# Editing a minibinder against a Lokiarchaeota Roadblock protein

The starting design was a 92-residue minibinder that laid its first and third helices against a Roadblock/LAMTOR2 domain-containing protein from a Candidatus Lokiarchaeota archaeon. All structures and changes in binding described here were computed, not measured.

Target sequence: MYIESKQVKNVIDDFKRSVPYIEGISVVSAEGLTIYSNLKYSDEKHVAAITATLVSLGMNTTTSLKKGDLNSVFVKGTDGYILLGEIKKSIVIAVVTREDVKIGVLLWELQKVKQKLIEMFKLENF

Starting design: DRDRDDRGMSRDERERDRRRKRLMFRWIKAGAKNWREYGPDHPEIKALAEELLDILDGIEAAGEPGLMSEAALDELNAMLAKLLPMGAEIAQ

Modelled complex:
Amino acid sequence: MYIESKQVKNVIDDFKRSVPYIEGISVVSAEGLTIYSNLKYSDEKHVAAITATLVSLGMNTTTSLKKGDLNSVFVKGTDGYILLGEIKKSIVIAVVTREDVKIGVLLWELQKVKQKLIEMFKLENF
Amino acid sequence: DRDRDDRGMSRDERERDRRRKRLMFRWIKAGAKNWREYGPDHPEIKALAEELLDILDGIEAAGEPGLMSEAALDELNAMLAKLLPMGAEIAQ
């Protein structure tokens, strides 16, 4: 599976510029690879581990409660948010933010980013 | 065998169910791999992540992950979930 890393970077950089208080963004695959990350290196592995764990638990939750396929995970802490959004079944974008983020703006812009990335990953469908 | 099987599920529904289970298995394995790499200096994290990976490798060698029971997948998820609080302690 291949995707143009520069194209992914450009889409994500535009997203980060559009929404103040984003602290980091990562794109993680079910193969265990980080496709893109603007996190610090040590945080990159930790976020990837957390992301895969939350995706797996989220899938179990939606299946057990008969809510269909996992689409997203939203975790609100007192000091910030962690959002996971599905790009395709095997690829997830993770967004880490400060609590100050305007959540409505974040969710609106994230939807646009997801659509762009979905189109990119369709072209790499093998 | 009256095959038609208990048709509670169509052929397409059975295939979707198998694909879902394979995908969940892949994410569990991805989690275990990243937890192992995150915690090389943290024996308990590494040990549990490696134990989980050994179990996952054994399942792949012995059969088809898409045919696992929901209970077996739940147990794997429970093992993976134990790593969350351990990882939080180290990050601080």

On the binder's first helix, W27 nestled among target V28, S29, A30, A52, V55 and S90 to V92, while W35 lay against target H46, A49 and I50 and hydrogen-bonded to T53. The third helix, from D74 to L84, ran alongside the target helix bearing I50, T53, S56, L57 and N60.

## Trial 1: N77G and L80F

In the binder's third helix, N77 had hydrogen-bonded to target S56, and L80 had rested on target T53. With both edits, the design was predicted to come out far behind the start. No reliable pose emerged. Glycine cannot make that side-chain bond and tends to destabilize helices, while phenylalanine may have crowded the interface.

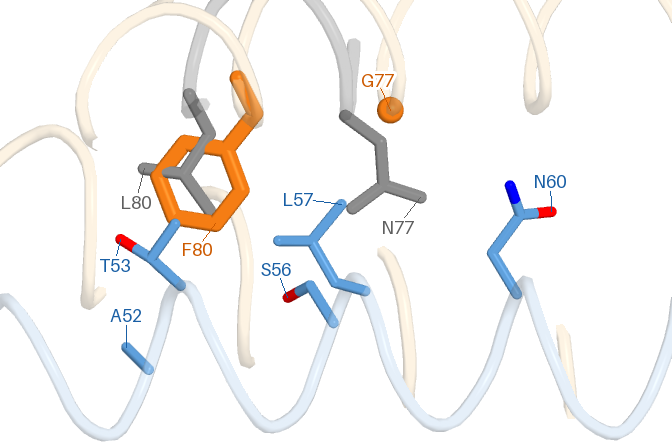
N77G and L80F near target T53, S56 and L57, with old side chains gray, new ones orange and target residues blue. Only one of the repeated predictions is pictured each time, with dashes for its possible hydrogen bonds; the description keeps to bonds found in a majority of the models.

## Trial 2: L80F

This time the leucine on target T53 became phenylalanine alone. Judged against the start, its modelled hold was looser. The binder could not be placed with confidence, but the ring was evidently a liability even with N77 intact, perhaps because the helices met too closely to admit it.

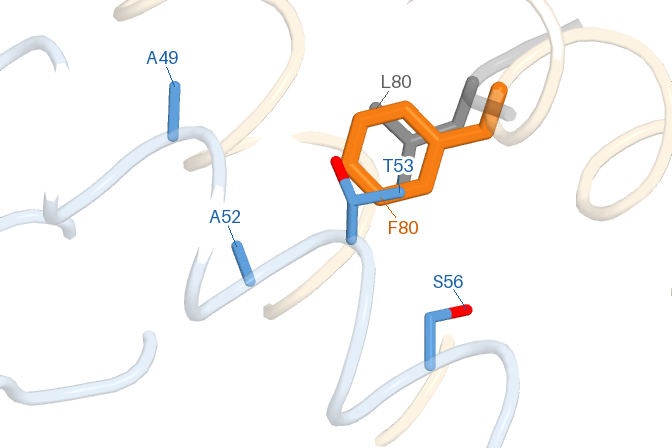
L80F beside target A49, A52, T53 and S56.

## Trial 3: L23E

L23, in the binder's first helix, had leaned on target M59, K89 and S90. Given glutamate there, the binder was expected to bind far worse, and its placement became uncertain. Leucine probably suited the methionine and the hydrocarbon stem of the lysine, where a partly buried carboxylate would pay heavily for shedding water.

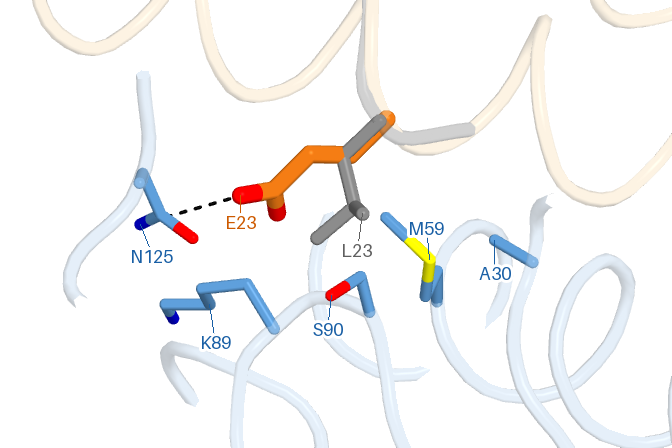
L23E beside target M59, K89 and S90.

## Trial 4: R26M and W27K

Binder R26 had touched target A30 and formed a salt bridge with E31. Its neighbor W27 had filled a largely nonpolar pocket and hydrogen-bonded to the backbone of target K89. Between this variant and the start, the prediction was much weaker binding for the variant. There was no dependable pose to inspect. Putting a charge in the pocket seemed the likelier culprit, but methionine also gave up the salt bridge.

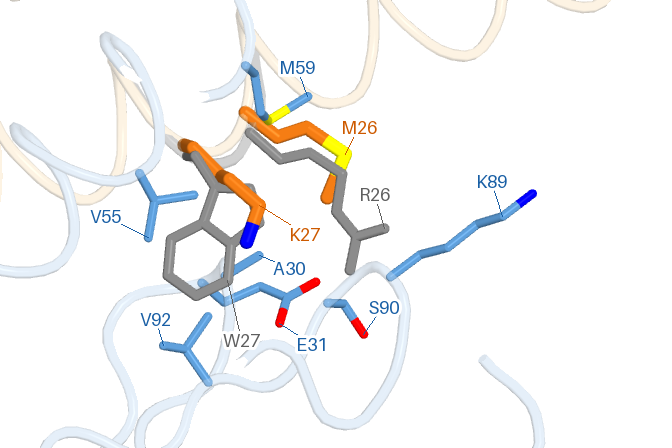
R26M and W27K near target A30, E31, V55, K89 and V92.

## Trial 5: M24E

M24, on the binder's first helix, had lain against target M59 and N60. With glutamate, the design was predicted to come out ahead of the start, and it became the working design.

E24 still touched target M59. Elsewhere, binder R20 reached target M59, W27 met target S56, and binder K33 hydrogen-bonded to the backbone of target E31. Glutamate may have steadied its helix by pairing with R20, one turn away, while its stem preserved some packing.

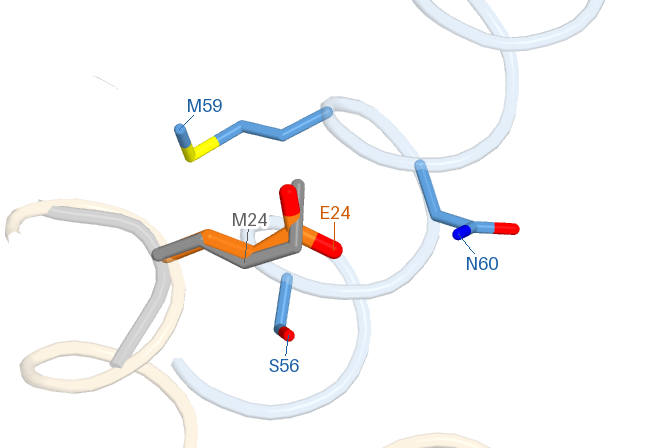
M24E beside target S56, M59 and N60.

## Trial 6: L23Y and E24V

Both binder residues had touched target M59, with L23 also reaching target K89 and S90. Compared with the working design, the variant's computed grip was far looser. Its position on the target was unresolved. Tyrosine may have been too bulky, and beta-branched valine is a poor helix former, so either could have contributed.

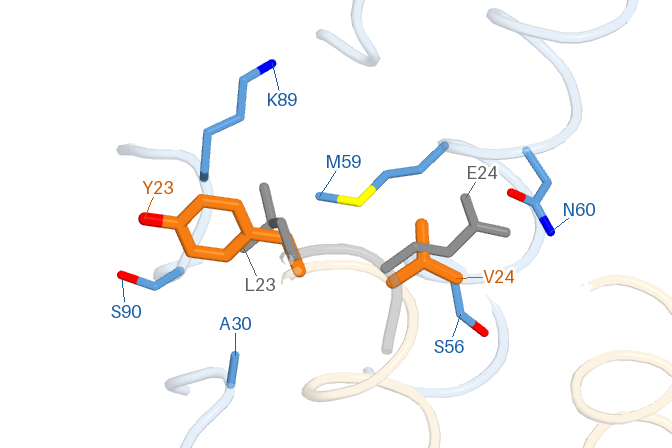
L23Y and E24V near target M59, N60, K89 and S90.

## Trial 7: N34L and Y38L

Farther along the binder's first helix, N34 had hydrogen-bonded to the backbone of target G32 and touched A48 and A49. Binder Y38 had covered target K45 and H46. Given both leucines, the binder was predicted to bind far worse.

L34 kept the alanine contacts without the hydrogen bond, and L38 reached only K45. Binder R20 let go of target M59, while W27 traded target V28 and S56 for M59. Plain hydrocarbon apparently could not replace the amide and the ring together.

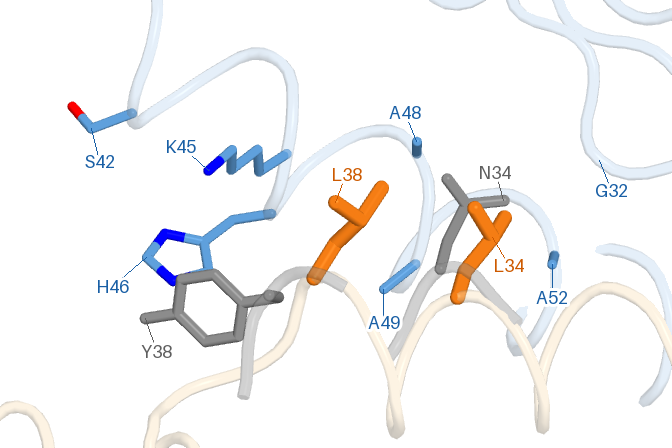
N34L and Y38L near target G32, K45, H46, A48 and A49.

## Trial 8: E24K and K33H

Binder E24 had rested on target M59, and binder K33 had bonded to the backbone of target E31. Set beside the working design, the variant was much the weaker binder in the calculation. No convincing pose was found. Lysine at 24 might have repelled the binder's own R20, and histidine might have been too short to reach E31.

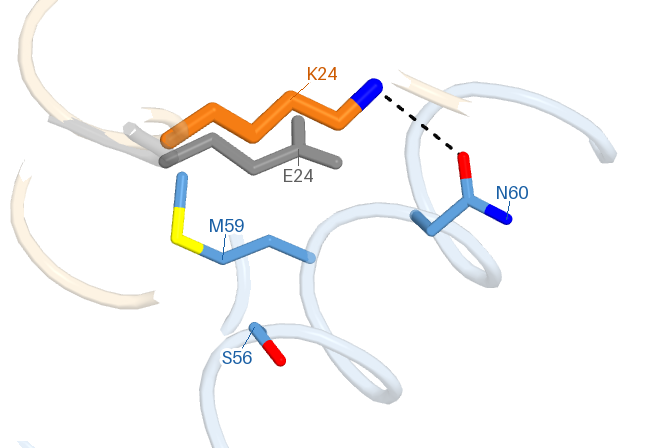
E24K beside target S56, M59 and N60.

## Trial 9: E24R and L84V

Here the glutamate on target M59 changed together with L84, a third-helix residue that had touched target T53. The pair was predicted to fall far behind the working design. Without a trustworthy pose the cause stayed open. The result fitted a dislike of positive charge at binder position 24, although the shorter valine could also have cost packing.

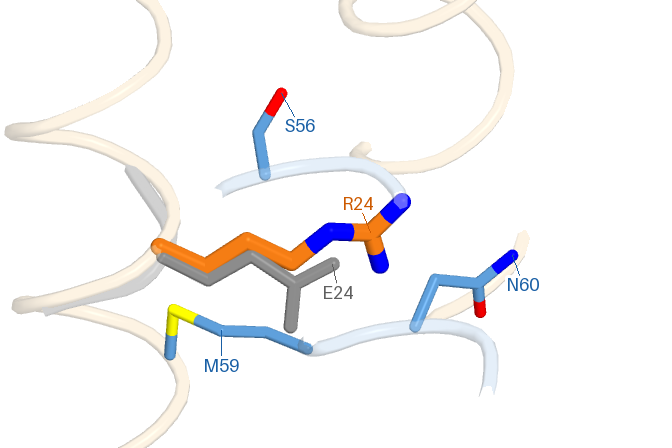
E24R beside target S56, M59 and N60.

## Trial 10: Y38N

The binder tyrosine lying across target K45 and H46 became asparagine. Relative to the working design, the modelled hold was far looser. The new contacts could not be read reliably, but this single edit showed that the position mattered. A small amide probably lacked the surface to cover a lysine stem and a histidine ring.

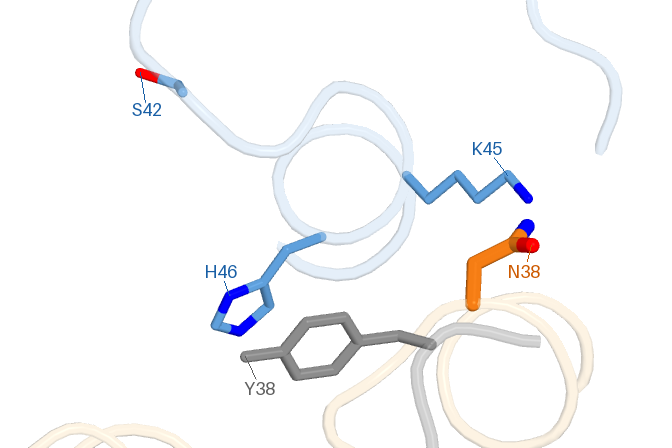
Y38N beside target S42, K45 and H46.

## Trial 11: E37D and L80D

Binder E37 had lain along target K45, and L80 against target T53. With aspartate at both positions, the binder was expected to bind far worse.

The pose shifted. D37 made no lasting contact, D80 only grazed target T53 and S56, and binder R20, R26 and K33 lost contacts with target M59, A30 and E31, respectively. Aspartate was plausibly too short at 37 and too polar at 80.

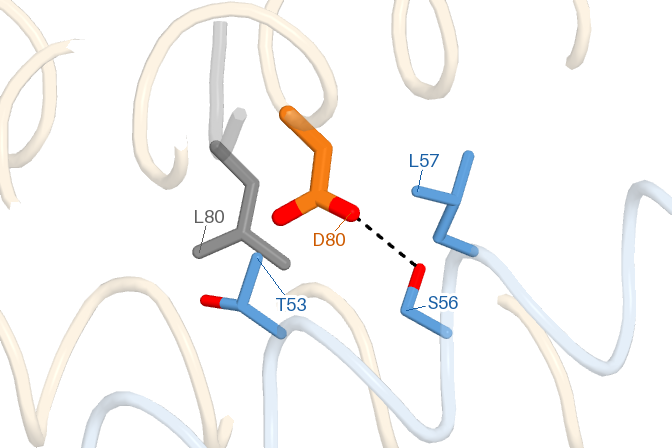
L80D beside target T53, S56 and L57.

## Trial 12: D1S and Y38W

D1, at the binder's tip, had made no steady contact, whereas Y38 had covered target K45 and H46. Between the variant and the working design, the prediction was tighter binding for the variant, and both edits were carried forward.

S1 stayed free of the target, and W38 kept the tyrosine's partners. The larger indole may have covered them more fully, though a contribution from the serine could not be excluded.

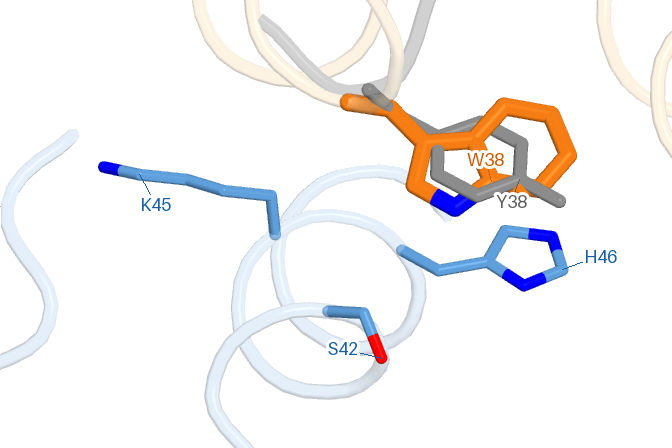
Y38W beside target S42, K45 and H46.

## Trial 13: L23E and N34A

Binder L23 had sat against target M59, K89 and S90, while N34 had bonded to target G32 and touched A48 and A49. This combination was predicted to land far behind the working design.

E23 retained only K89, and A34 touched target L33 and A49 without the backbone bond. Binder K33 also lost its bond to target E31, although E24 gained one to target N60. L23E had already been damaging alone, so it may have accounted for much of the loss.

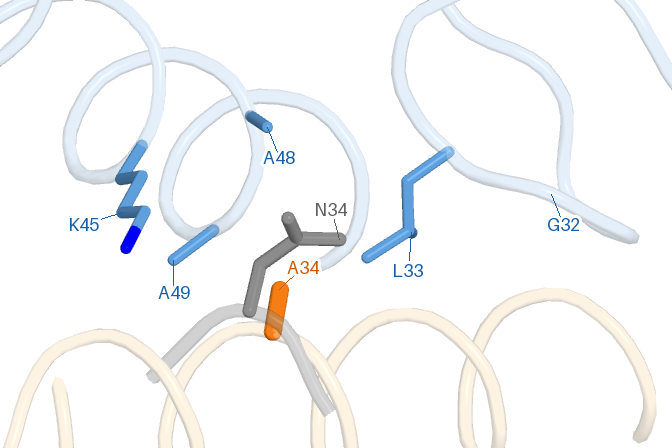
N34A near target G32, L33, A48 and A49.

## Trial 14: S10T and G58A

Neither S10, in a binder loop, nor G58, in its second helix, had been in steady contact with the target. Judged against the working design, the variant's computed hold was firmer, and both edits were kept.

The new residues also stayed off the interface, and W27 lost its contact with target I91, so the contacts did not explain the gain. Alanine may have stabilized the helix, but neither edit was tried alone.

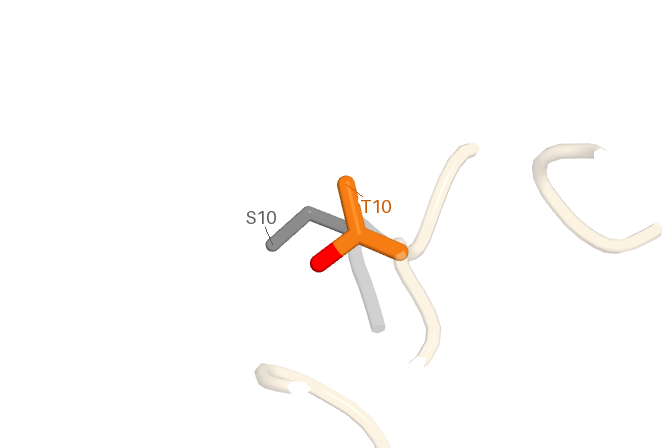
S10T, with no target residue close enough to be drawn.

## Trial 15: F25Y and N34A

F25, on the binder's first helix, had no regular partner on the target, while N34 had bonded to the backbone of target G32 beside A48 and A49. Given these edits, the binder was predicted to bind worse.

Y25 remained off the interface, and binder L23 picked up target S90. A34 touched both target alanines but lacked the hydrogen bond. That bond had disappeared in each unfavorable replacement of N34, suggesting that it mattered, though another edit was always present.

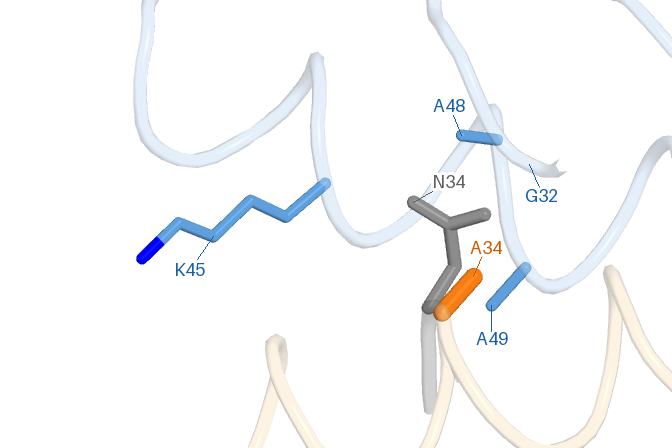
N34A near target G32, K45, A48 and A49.

## Trial 16: R26V and W38Y

Binder R26 had touched target A30 and paired with E31, and W38 had lain over target K45 and H46. Set against the working design, the variant was computed to bind much more weakly.

V26 kept the alanine contact but lost the salt bridge, Y38 touched target D43, K45 and H46, and W27 slipped off target S56. Tyrosine had served at 38 in earlier designs, which cast suspicion on the missing salt bridge, although the smaller ring may have added to the cost.

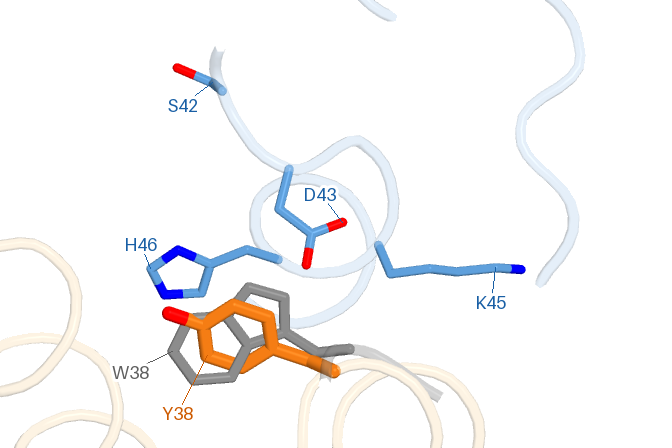
W38Y beside target D43, K45 and H46.

## Trial 17: E24A and I28M

Binder E24 had by now been touching target M59 and N60, while I28, a turn along the same helix, had only brushed target S56. The edited design was predicted to come out far behind the working design.

A24 kept only M59, and M28 still just brushed S56. That target serine gained packing from binder N77 but lost it from W27. Since alanine favors helices, any cost at 24 more likely reflected lost charge or reach, but methionine's share was unknown.

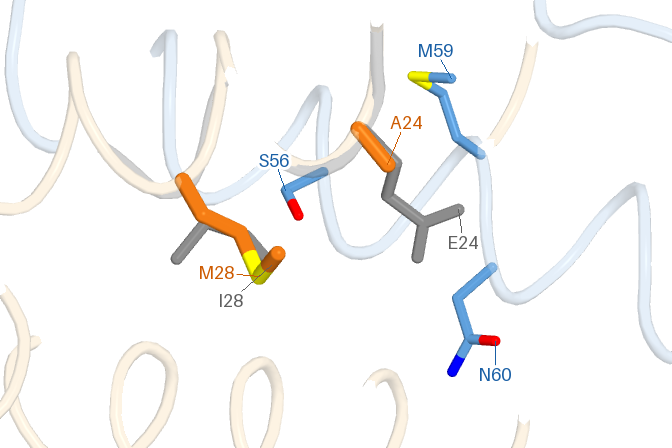
E24A and I28M near target S56, M59 and N60.

## The final design and what the target wants

The best design was the one from trial 14, carrying D1S, S10T, M24E, Y38W and G58A. It was predicted to bind far better than the start, with a confidently modelled interface.

Final design: SRDRDDRGMTRDERERDRRRKRLEFRWIKAGAKNWREWGPDHPEIKALAEELLDILDAIEAAGEPGLMSEAALDELNAMLAKLLPMGAEIAQ

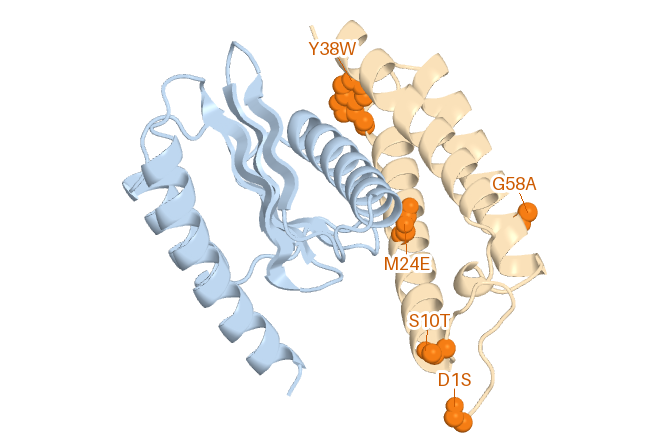
The final complex, with the target pale blue, the binder pale orange and side chains that differ from the start as orange spheres.

The predictions favored a first helix that presented large aromatic side chains: W27 in the pocket around target V28, V55 and V92, W35 beside target I50 and T53, and a broad ring at 38 over target K45 and H46, with tryptophan in the best design. W35 was never varied, so its role rested on the structure alone.

Around these, the favored binder had leucine at 23 against target M59 and K89, glutamate at 24 beside target M59 and N60, arginine at 26 for target E31, asparagine at 34 for the backbone of target G32, and glutamate at 37 for target K45. Its third helix offered leucines at 80 and 84 to target T53, with D74 and N77 hydrogen-bonding to target N60 and S56. The evidence was most direct at binder positions 23, 24, 38 and 80, where single edits were tried.

The clearest things to avoid were glutamate at 23, a small polar residue at 38 and phenylalanine at 80. Paired edits also argued, less firmly, against positive charge at 24 or 27, aspartate at 80, and giving up the polar contacts of R26, N34 or N77.